Scientist: The target is the glucose-specific phosphotransferase enzyme IIA component from Bacillota: MFSFFKKKEAPVEENKTPVLTAYLSGKVIPIDEVKDEVFSSKALGDGLGIEPEGNVIVAPCAGTVSALMEGSKHAVGLTLSNGAEILIHEGIDTVNMEGEGFKYFVKEGQKVNAGDKLLQFDSEKIKAHGYETTCIFVVTNGDEYPDMKLHTGMDAVQGETVIAEF

The starting design is an 80-residue minibinder: QEKKMKRIIELFRQLRKLRAEFRKLRKKGEDPSAVVERFKSVLGELKEVISSVGNSYVWSDYRYFLHIFRLDFRRASASQ

The two are predicted to dock like this:
Amino acid sequence: MFSFFKKKEAPVEENKTPVLTAYLSGKVIPIDEVKDEVFSSKALGDGLGIEPEGNVIVAPCAGTVSALMEGSKHAVGLTLSNGAEILIHEGIDTVNMEGEGFKYFVKEGQKVNAGDKLLQFDSEKIKAHGYETTCIFVVTNGDEYPDMKLHTGMDAVQGETVIAEF
Amino acid sequence: QEKKMKRIIELFRQLRKLRAEFRKLRKKGEDPSAVVERFKSVLGELKEVISSVGNSYVWSDYRYFLHIFRLDFRRASASQ
Repeated sequence: MFSFFKKKEAPVEENKTPVLTAYLSGKVIPIDEVKDEVFSSKALGDGLGIEPEGNVIVAPCAGTVSALMEGSKHAVGLTLSNGAEILIHEGIDTVNMEGEGFKYFVKEGQKVNAGDKLLQFDSEKIKAHGYETTCIFVVTNGDEYPDMKLHTGMDAVQGETVIAEF
Repeated sequence: QEKKMKRIIELFRQLRKLRAEFRKLRKKGEDPSAVVERFKSVLGELKEVISSVGNSYVWSDYRYFLHIFRLDFRRASASQ
């Protein structure tokens, strides 16, 4: 008749070429337009920025939360299944806010899927301190991924628009 | 001021390369001690140059990079 659940999940597929969707809605700018010379020079890796239209950062793909800044809460690091290390950094100089207006939804070591909430920020508080709200994305070991493609210059829809491909 | 900024950018690039080497040695099970000592030396110079510029946004980037390195080091220790 019908077999009892035998579920079966296929073995978890290891994704060697992840495709990353926008972590925020907004205008996607090239990294060299970011108003921070360390980021814009690619000293911390190649990447991009998003001028945000929202206040919640979501995971651009599946990965493991590998870095949090517990005091300032302005940045989150993810390690992808292909070994790529991404940093999503909200605002410029926002470490100096010492966590004011920032909230994590995740813990270090947590596994996440694309679209899972990572970090909430208060744009008005960032602006009140005189800081830029640009949300910076870099791949800190990007030199190990020469085929990586970044997509900039468009208006992104969070969780939908592709921003990077490995 | 421009010369100091160029040095800061170069030192960050060196830290990224040393972090990559540390992670490679750890993955192979090899002793990373020499790489860790070089990393600390570059980090010390970076802190000194940033202090001489007096620019707070570069300080934020330094603190973040230091933080991600400490997390890498903690994970290596905690595997015990």

Where does it sit?

Colleague: Its first and third helices cover a hydrophobic patch including target V38, F39, L44, M69 and L87, bordered by acidic D36, E85, D93, E108 and D143. All structures and mutation effects here are computed, not measured. Each trial is compared with the parent, the best design so far.

Scientist: How does the L71K variant bind compared with the start?

Colleague: More tightly, the prediction says, so it carries forward. Leucine on helix 3 rests against target A67; lysine instead forms a salt bridge with target E108. That pairing probably outweighs binder R75's lost hydrogen bond.

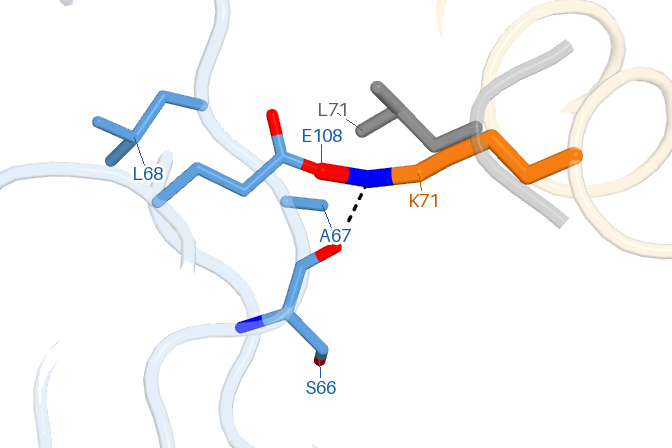
L71K near target S66, A67 and E108, with the old side chain gray, the new one orange and target residues blue. Here and below, any dashes link polar atoms that lie close in one sampled model; the text goes by what most predictions agree on, which may be fewer bonds.

Scientist: Which way does Y57H move binding?

Colleague: No predicted shift, so the parent stays. On helix 3, tyrosine touches target D36 and D93, with a backbone hydrogen bond to the latter. Histidine also bonds to D93 but leaves D36, apparently an even trade.

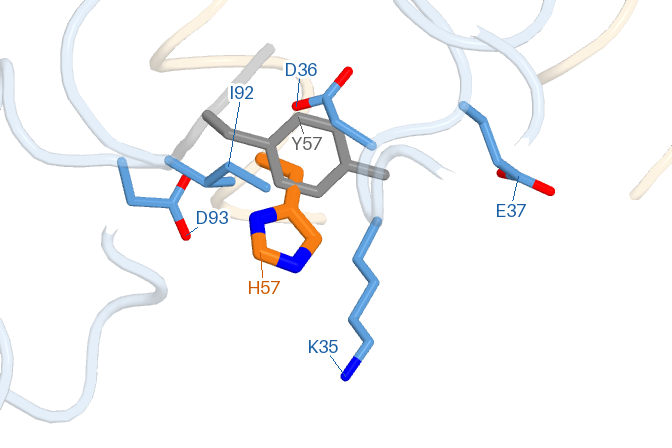
Y57H beside target D36 and D93.

Scientist: D61L: keep or toss?

Colleague: Keep; modelled binding improves. The helix 3 aspartate lies against target V38 and F39, near the like charge of D36. Leucine retains the hydrophobic contacts and adds target L44, probably relieving repulsion while suiting the nonpolar surface.

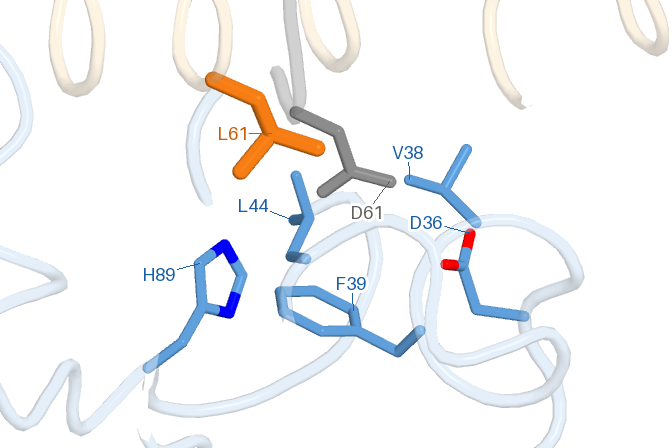
D61L with target D36, V38, F39 and L44.

Scientist: Before I order Y64F, does it hurt binding?

Colleague: Yes, predicted binding suffers. Both rings reach from helix 3 to target A67, M69 and L87, but phenylalanine misses G77. Tyrosine's hydroxyl may complete the fit.

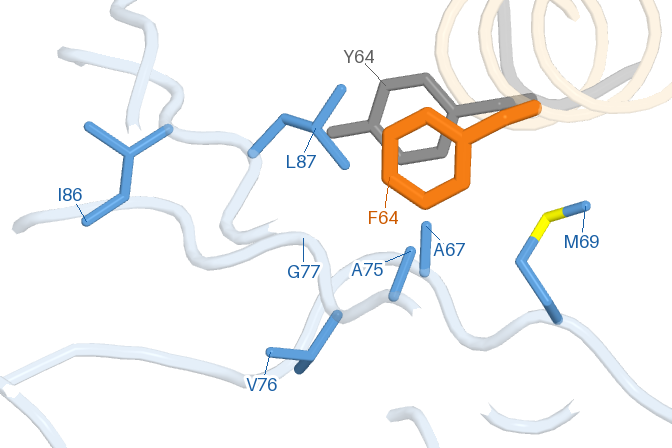
Y64F among target A67, M69, G77 and L87.

Scientist: Sort R16Y: stronger, weaker or no change?

Colleague: No computed change, so arginine stays. From helix 1 it touches target L44, hydrogen-bonds to T140's backbone and pairs with D143's charge. Tyrosine lies along those residues and target G45, bonding to the G142 and D143 backbones, which may compensate for the salt bridge.

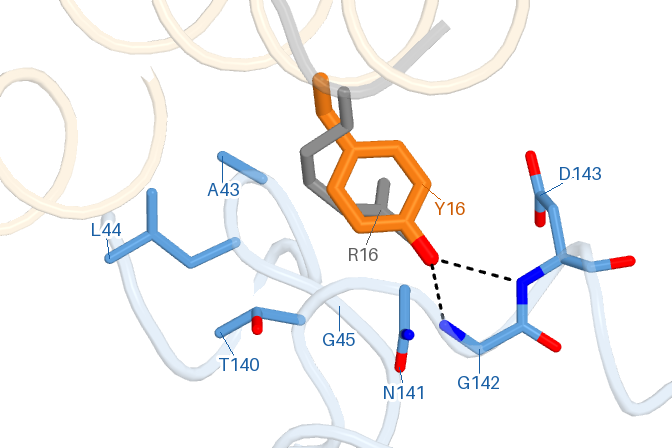
R16Y near target L44, T140, G142 and D143.

Scientist: How does I9W compare with the parent?

Colleague: It is predicted to bind more weakly. Isoleucine on helix 1 meets target E37, V38, S41 and A43. Tryptophan loses S41, and binder L61 leaves target F39, suggesting that the bulky ring disturbs the surrounding fit.

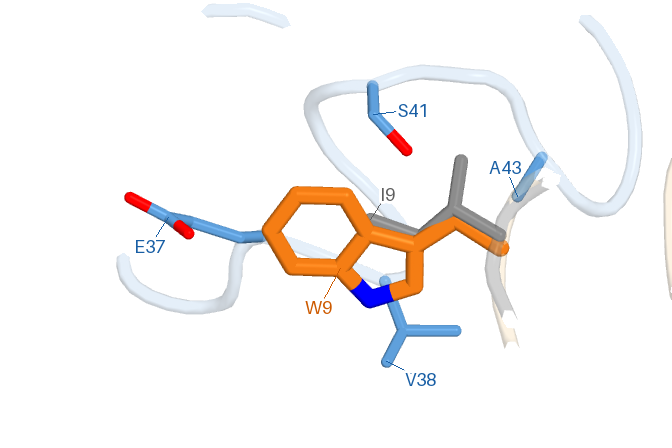
I9W with target E37, V38, S41 and A43.

Scientist: In which direction does R13K take binding?

Colleague: Upward in the prediction, making this the parent. Both helix 1 residues touch target A43 and hydrogen-bond to S41's backbone. Binder Y57 gains contact with target V95, but the contacts offer no clear explanation.

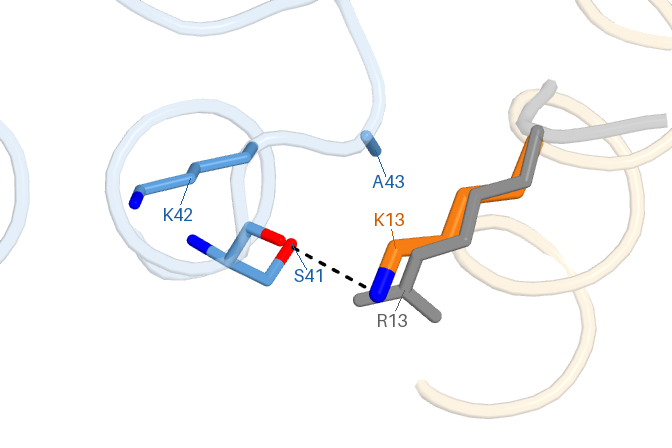
R13K beside target S41, K42 and A43.

Scientist: Would you keep or toss V58K?

Colleague: Toss; computed binding worsens. Valine on helix 3 has no lasting target contact, whereas lysine reaches target V38. Placing charge beside that nonpolar residue may be costly, and binder K13 also loses its hydrogen bond.

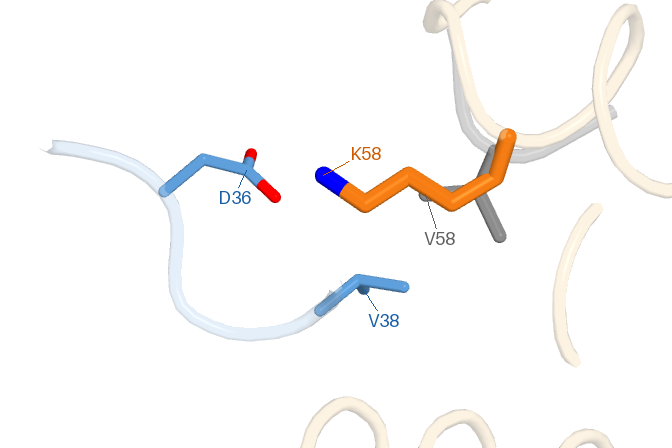
V58K near target D36 and V38.

Scientist: Would ordering M5P cost me any binding?

Colleague: Yes, binding is expected to suffer. Methionine leans on target E37, which proline only grazes, and binder R23 loses its salt bridge to target E85. Proline may also distort helix 1.

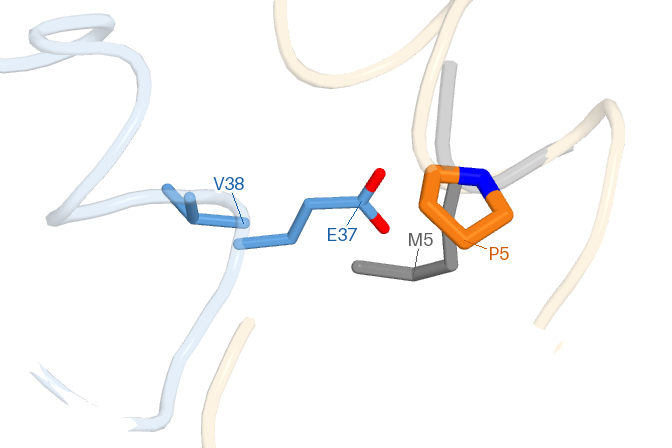
M5P beside target E37 and V38.

Scientist: Which bin for K13L: stronger, weaker or unchanged?

Colleague: Weaker, as modelled. Leucine still touches target A43, but its side chain cannot hydrogen-bond to S41's backbone. Binder I9 and F12 lose contacts too, so that bond may help seat the helix.

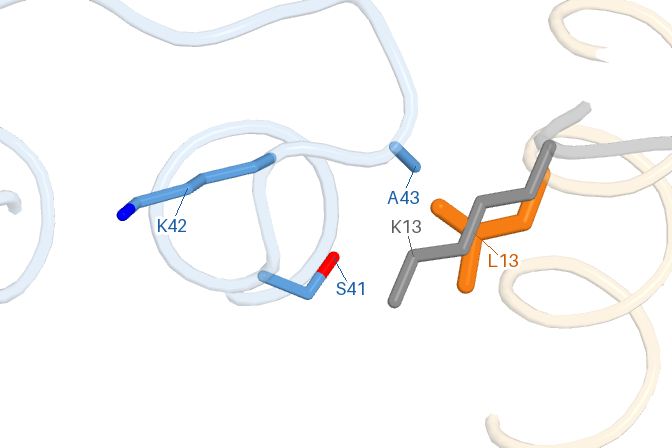
K13L with target S41, K42 and A43.

Scientist: Describe Y57F relative to the parent.

Colleague: Predicted binding is about equal, so tyrosine stays. Phenylalanine retains contact with target D36 and F39, but gives up the D36 hydrogen bond and exchanges target D93 and V95 for H89. The hydroxyl seems dispensable here.

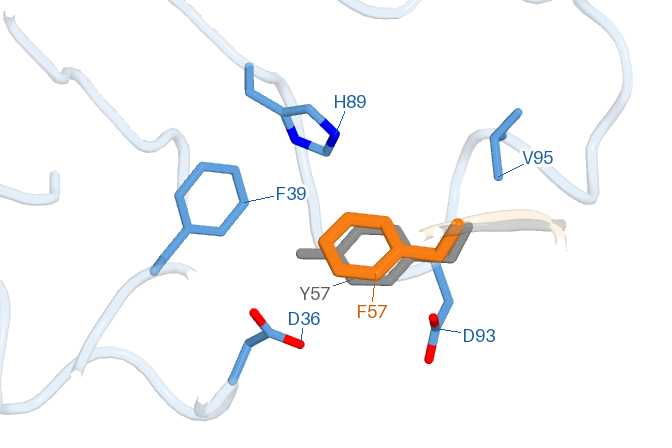
Y57F among target D36, F39, H89, D93 and V95.

Scientist: Does R16G shift binding either way?

Colleague: Sharply downward, by prediction. Glycine scarcely reaches target D143 and loses arginine's salt bridge, hydrogen bond and contact with target L44. Unlike tyrosine it offers no substitute, and it may loosen the helix.

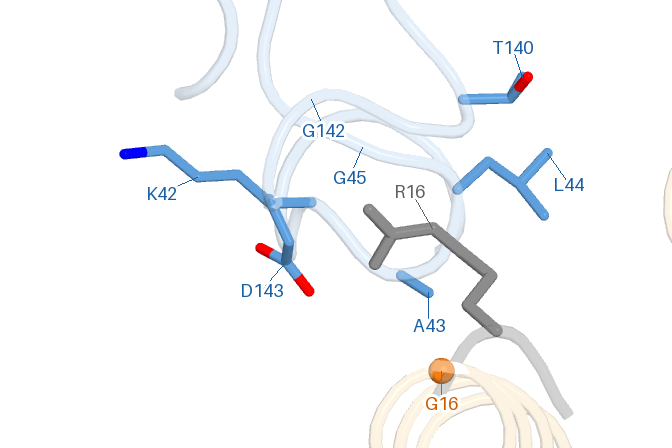
R16G near target L44, T140 and D143.

Scientist: Is L61I one to keep or toss?

Colleague: Toss; modelled binding declines. In this parent leucine touches target V38 and L44, while isoleucine reaches only L44. Branching closer to the backbone apparently fits less well.

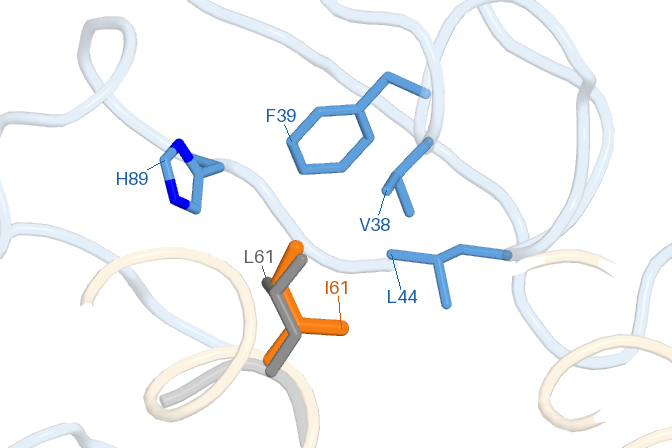
L61I with target V38, F39 and L44.

Scientist: Before R16H goes on the order sheet, does it hurt?

Colleague: Yes, computed binding weakens. Histidine merely brushes target A43 and T140, losing arginine's bonds to target T140 and D143. It is probably too short to engage what arginine and tyrosine reach.

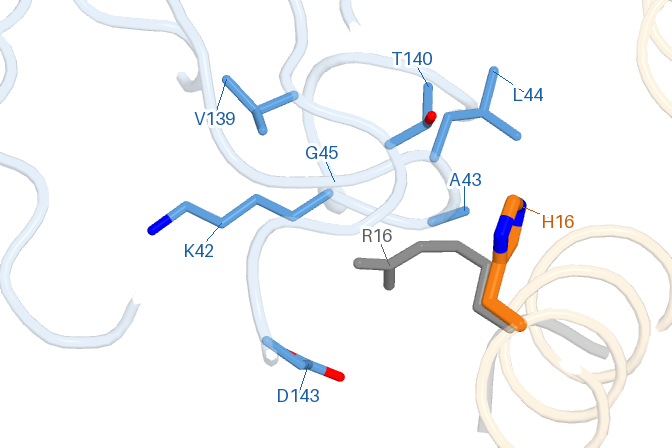
R16H near target A43, T140 and D143.

Scientist: Sort Y57H on the current parent: stronger, weaker or unchanged?

Colleague: A stronger predicted binder, and it carries forward. Histidine preserves tyrosine's hydrogen bond to target D36 and contact with D93, while leaving target F39 and V95. The contacts don't explain the gain. This mutation was neutral before D61L and R13K, so context seems to matter, though neither can be singled out.

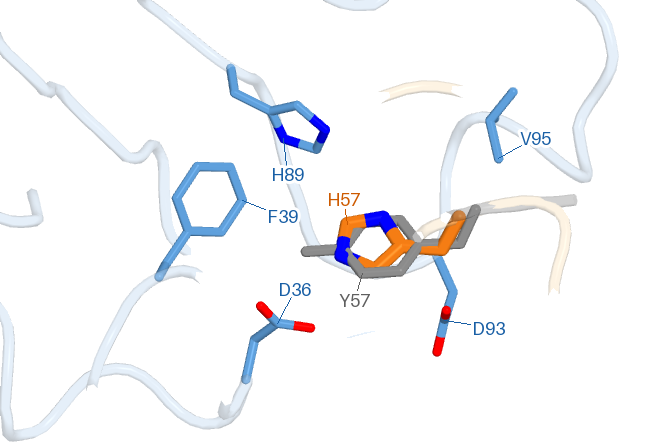
Y57H among target D36, F39, D93 and V95.

Scientist: How does the R19Q variant bind?

Colleague: Much like the parent, in the prediction, so arginine stays. Its salt bridge from helix 1 to target E85 disappears, and glutamine finds no stable partner. That bridge may matter little, or new contacts from binder H67 and I68 may compensate.

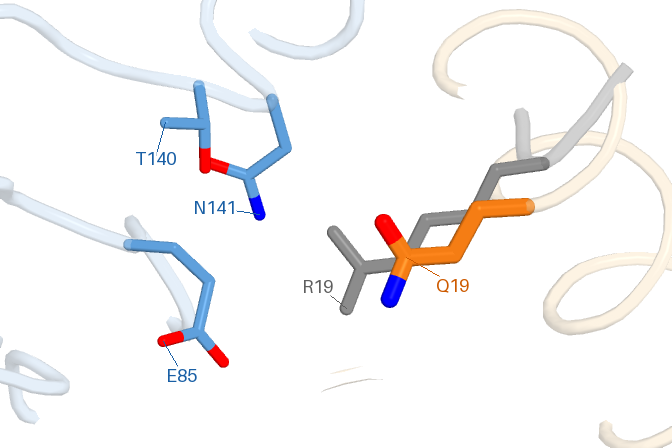
R19Q near target E85, T140 and N141.

Scientist: Any change in direction with E2R?

Colleague: None is predicted, and the parent stands. Neither residue, near the start of helix 1, makes sustained contact with the target.

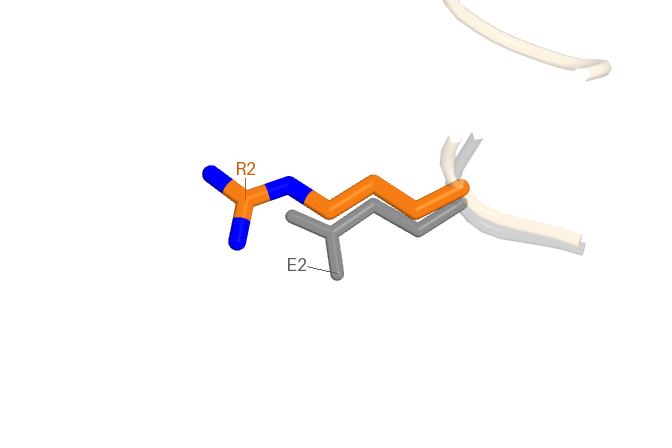
E2R, with no target residue close enough to draw.

Scientist: Which design is best overall?

Colleague: The one combining L71K, D61L, R13K and Y57H, predicted to bind far better than the start, with a confidently modelled interface: QEKKMKRIIELFKQLRKLRAEFRKLRKKGEDPSAVVERFKSVLGELKEVISSVGNSHVWSLYRYFLHIFRKDFRRASASQ

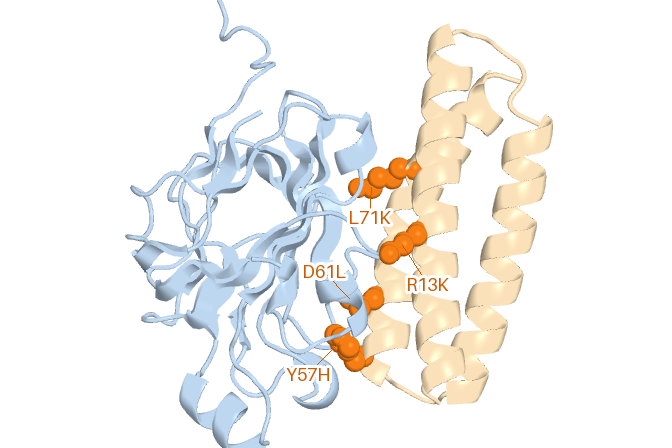
The final complex, with the target pale blue, the binder pale orange and the mutated side chains as orange spheres.

Scientist: What does this target want from a binder?

Colleague: The predictions favor a closely fitted hydrophobic center: binder I9, F12 and L61 around target V38, A43 and L44, and binder Y64 against target M69, G77 and L87. Leucine is preferred to aspartate or isoleucine at 61, and tyrosine to phenylalanine at 64.

Around that center they favor polar side chains. Binder 13 suits lysine, bonding to target S41's backbone, and binder 16 needs a long hydrogen-bonding residue, arginine or tyrosine, reaching target D143. With the other mutations present, binder 57 suits histidine beside target D36 and D93. Binder 71 suits lysine, although in the final model it bonds to target S66's backbone instead of pairing with E108.

Binder positions 2 and 19 tolerate the mutations tried. The predictions argue against proline at 5, tryptophan at 9, leucine at 13, lysine at 58 and shorter residues at 16, above all glycine.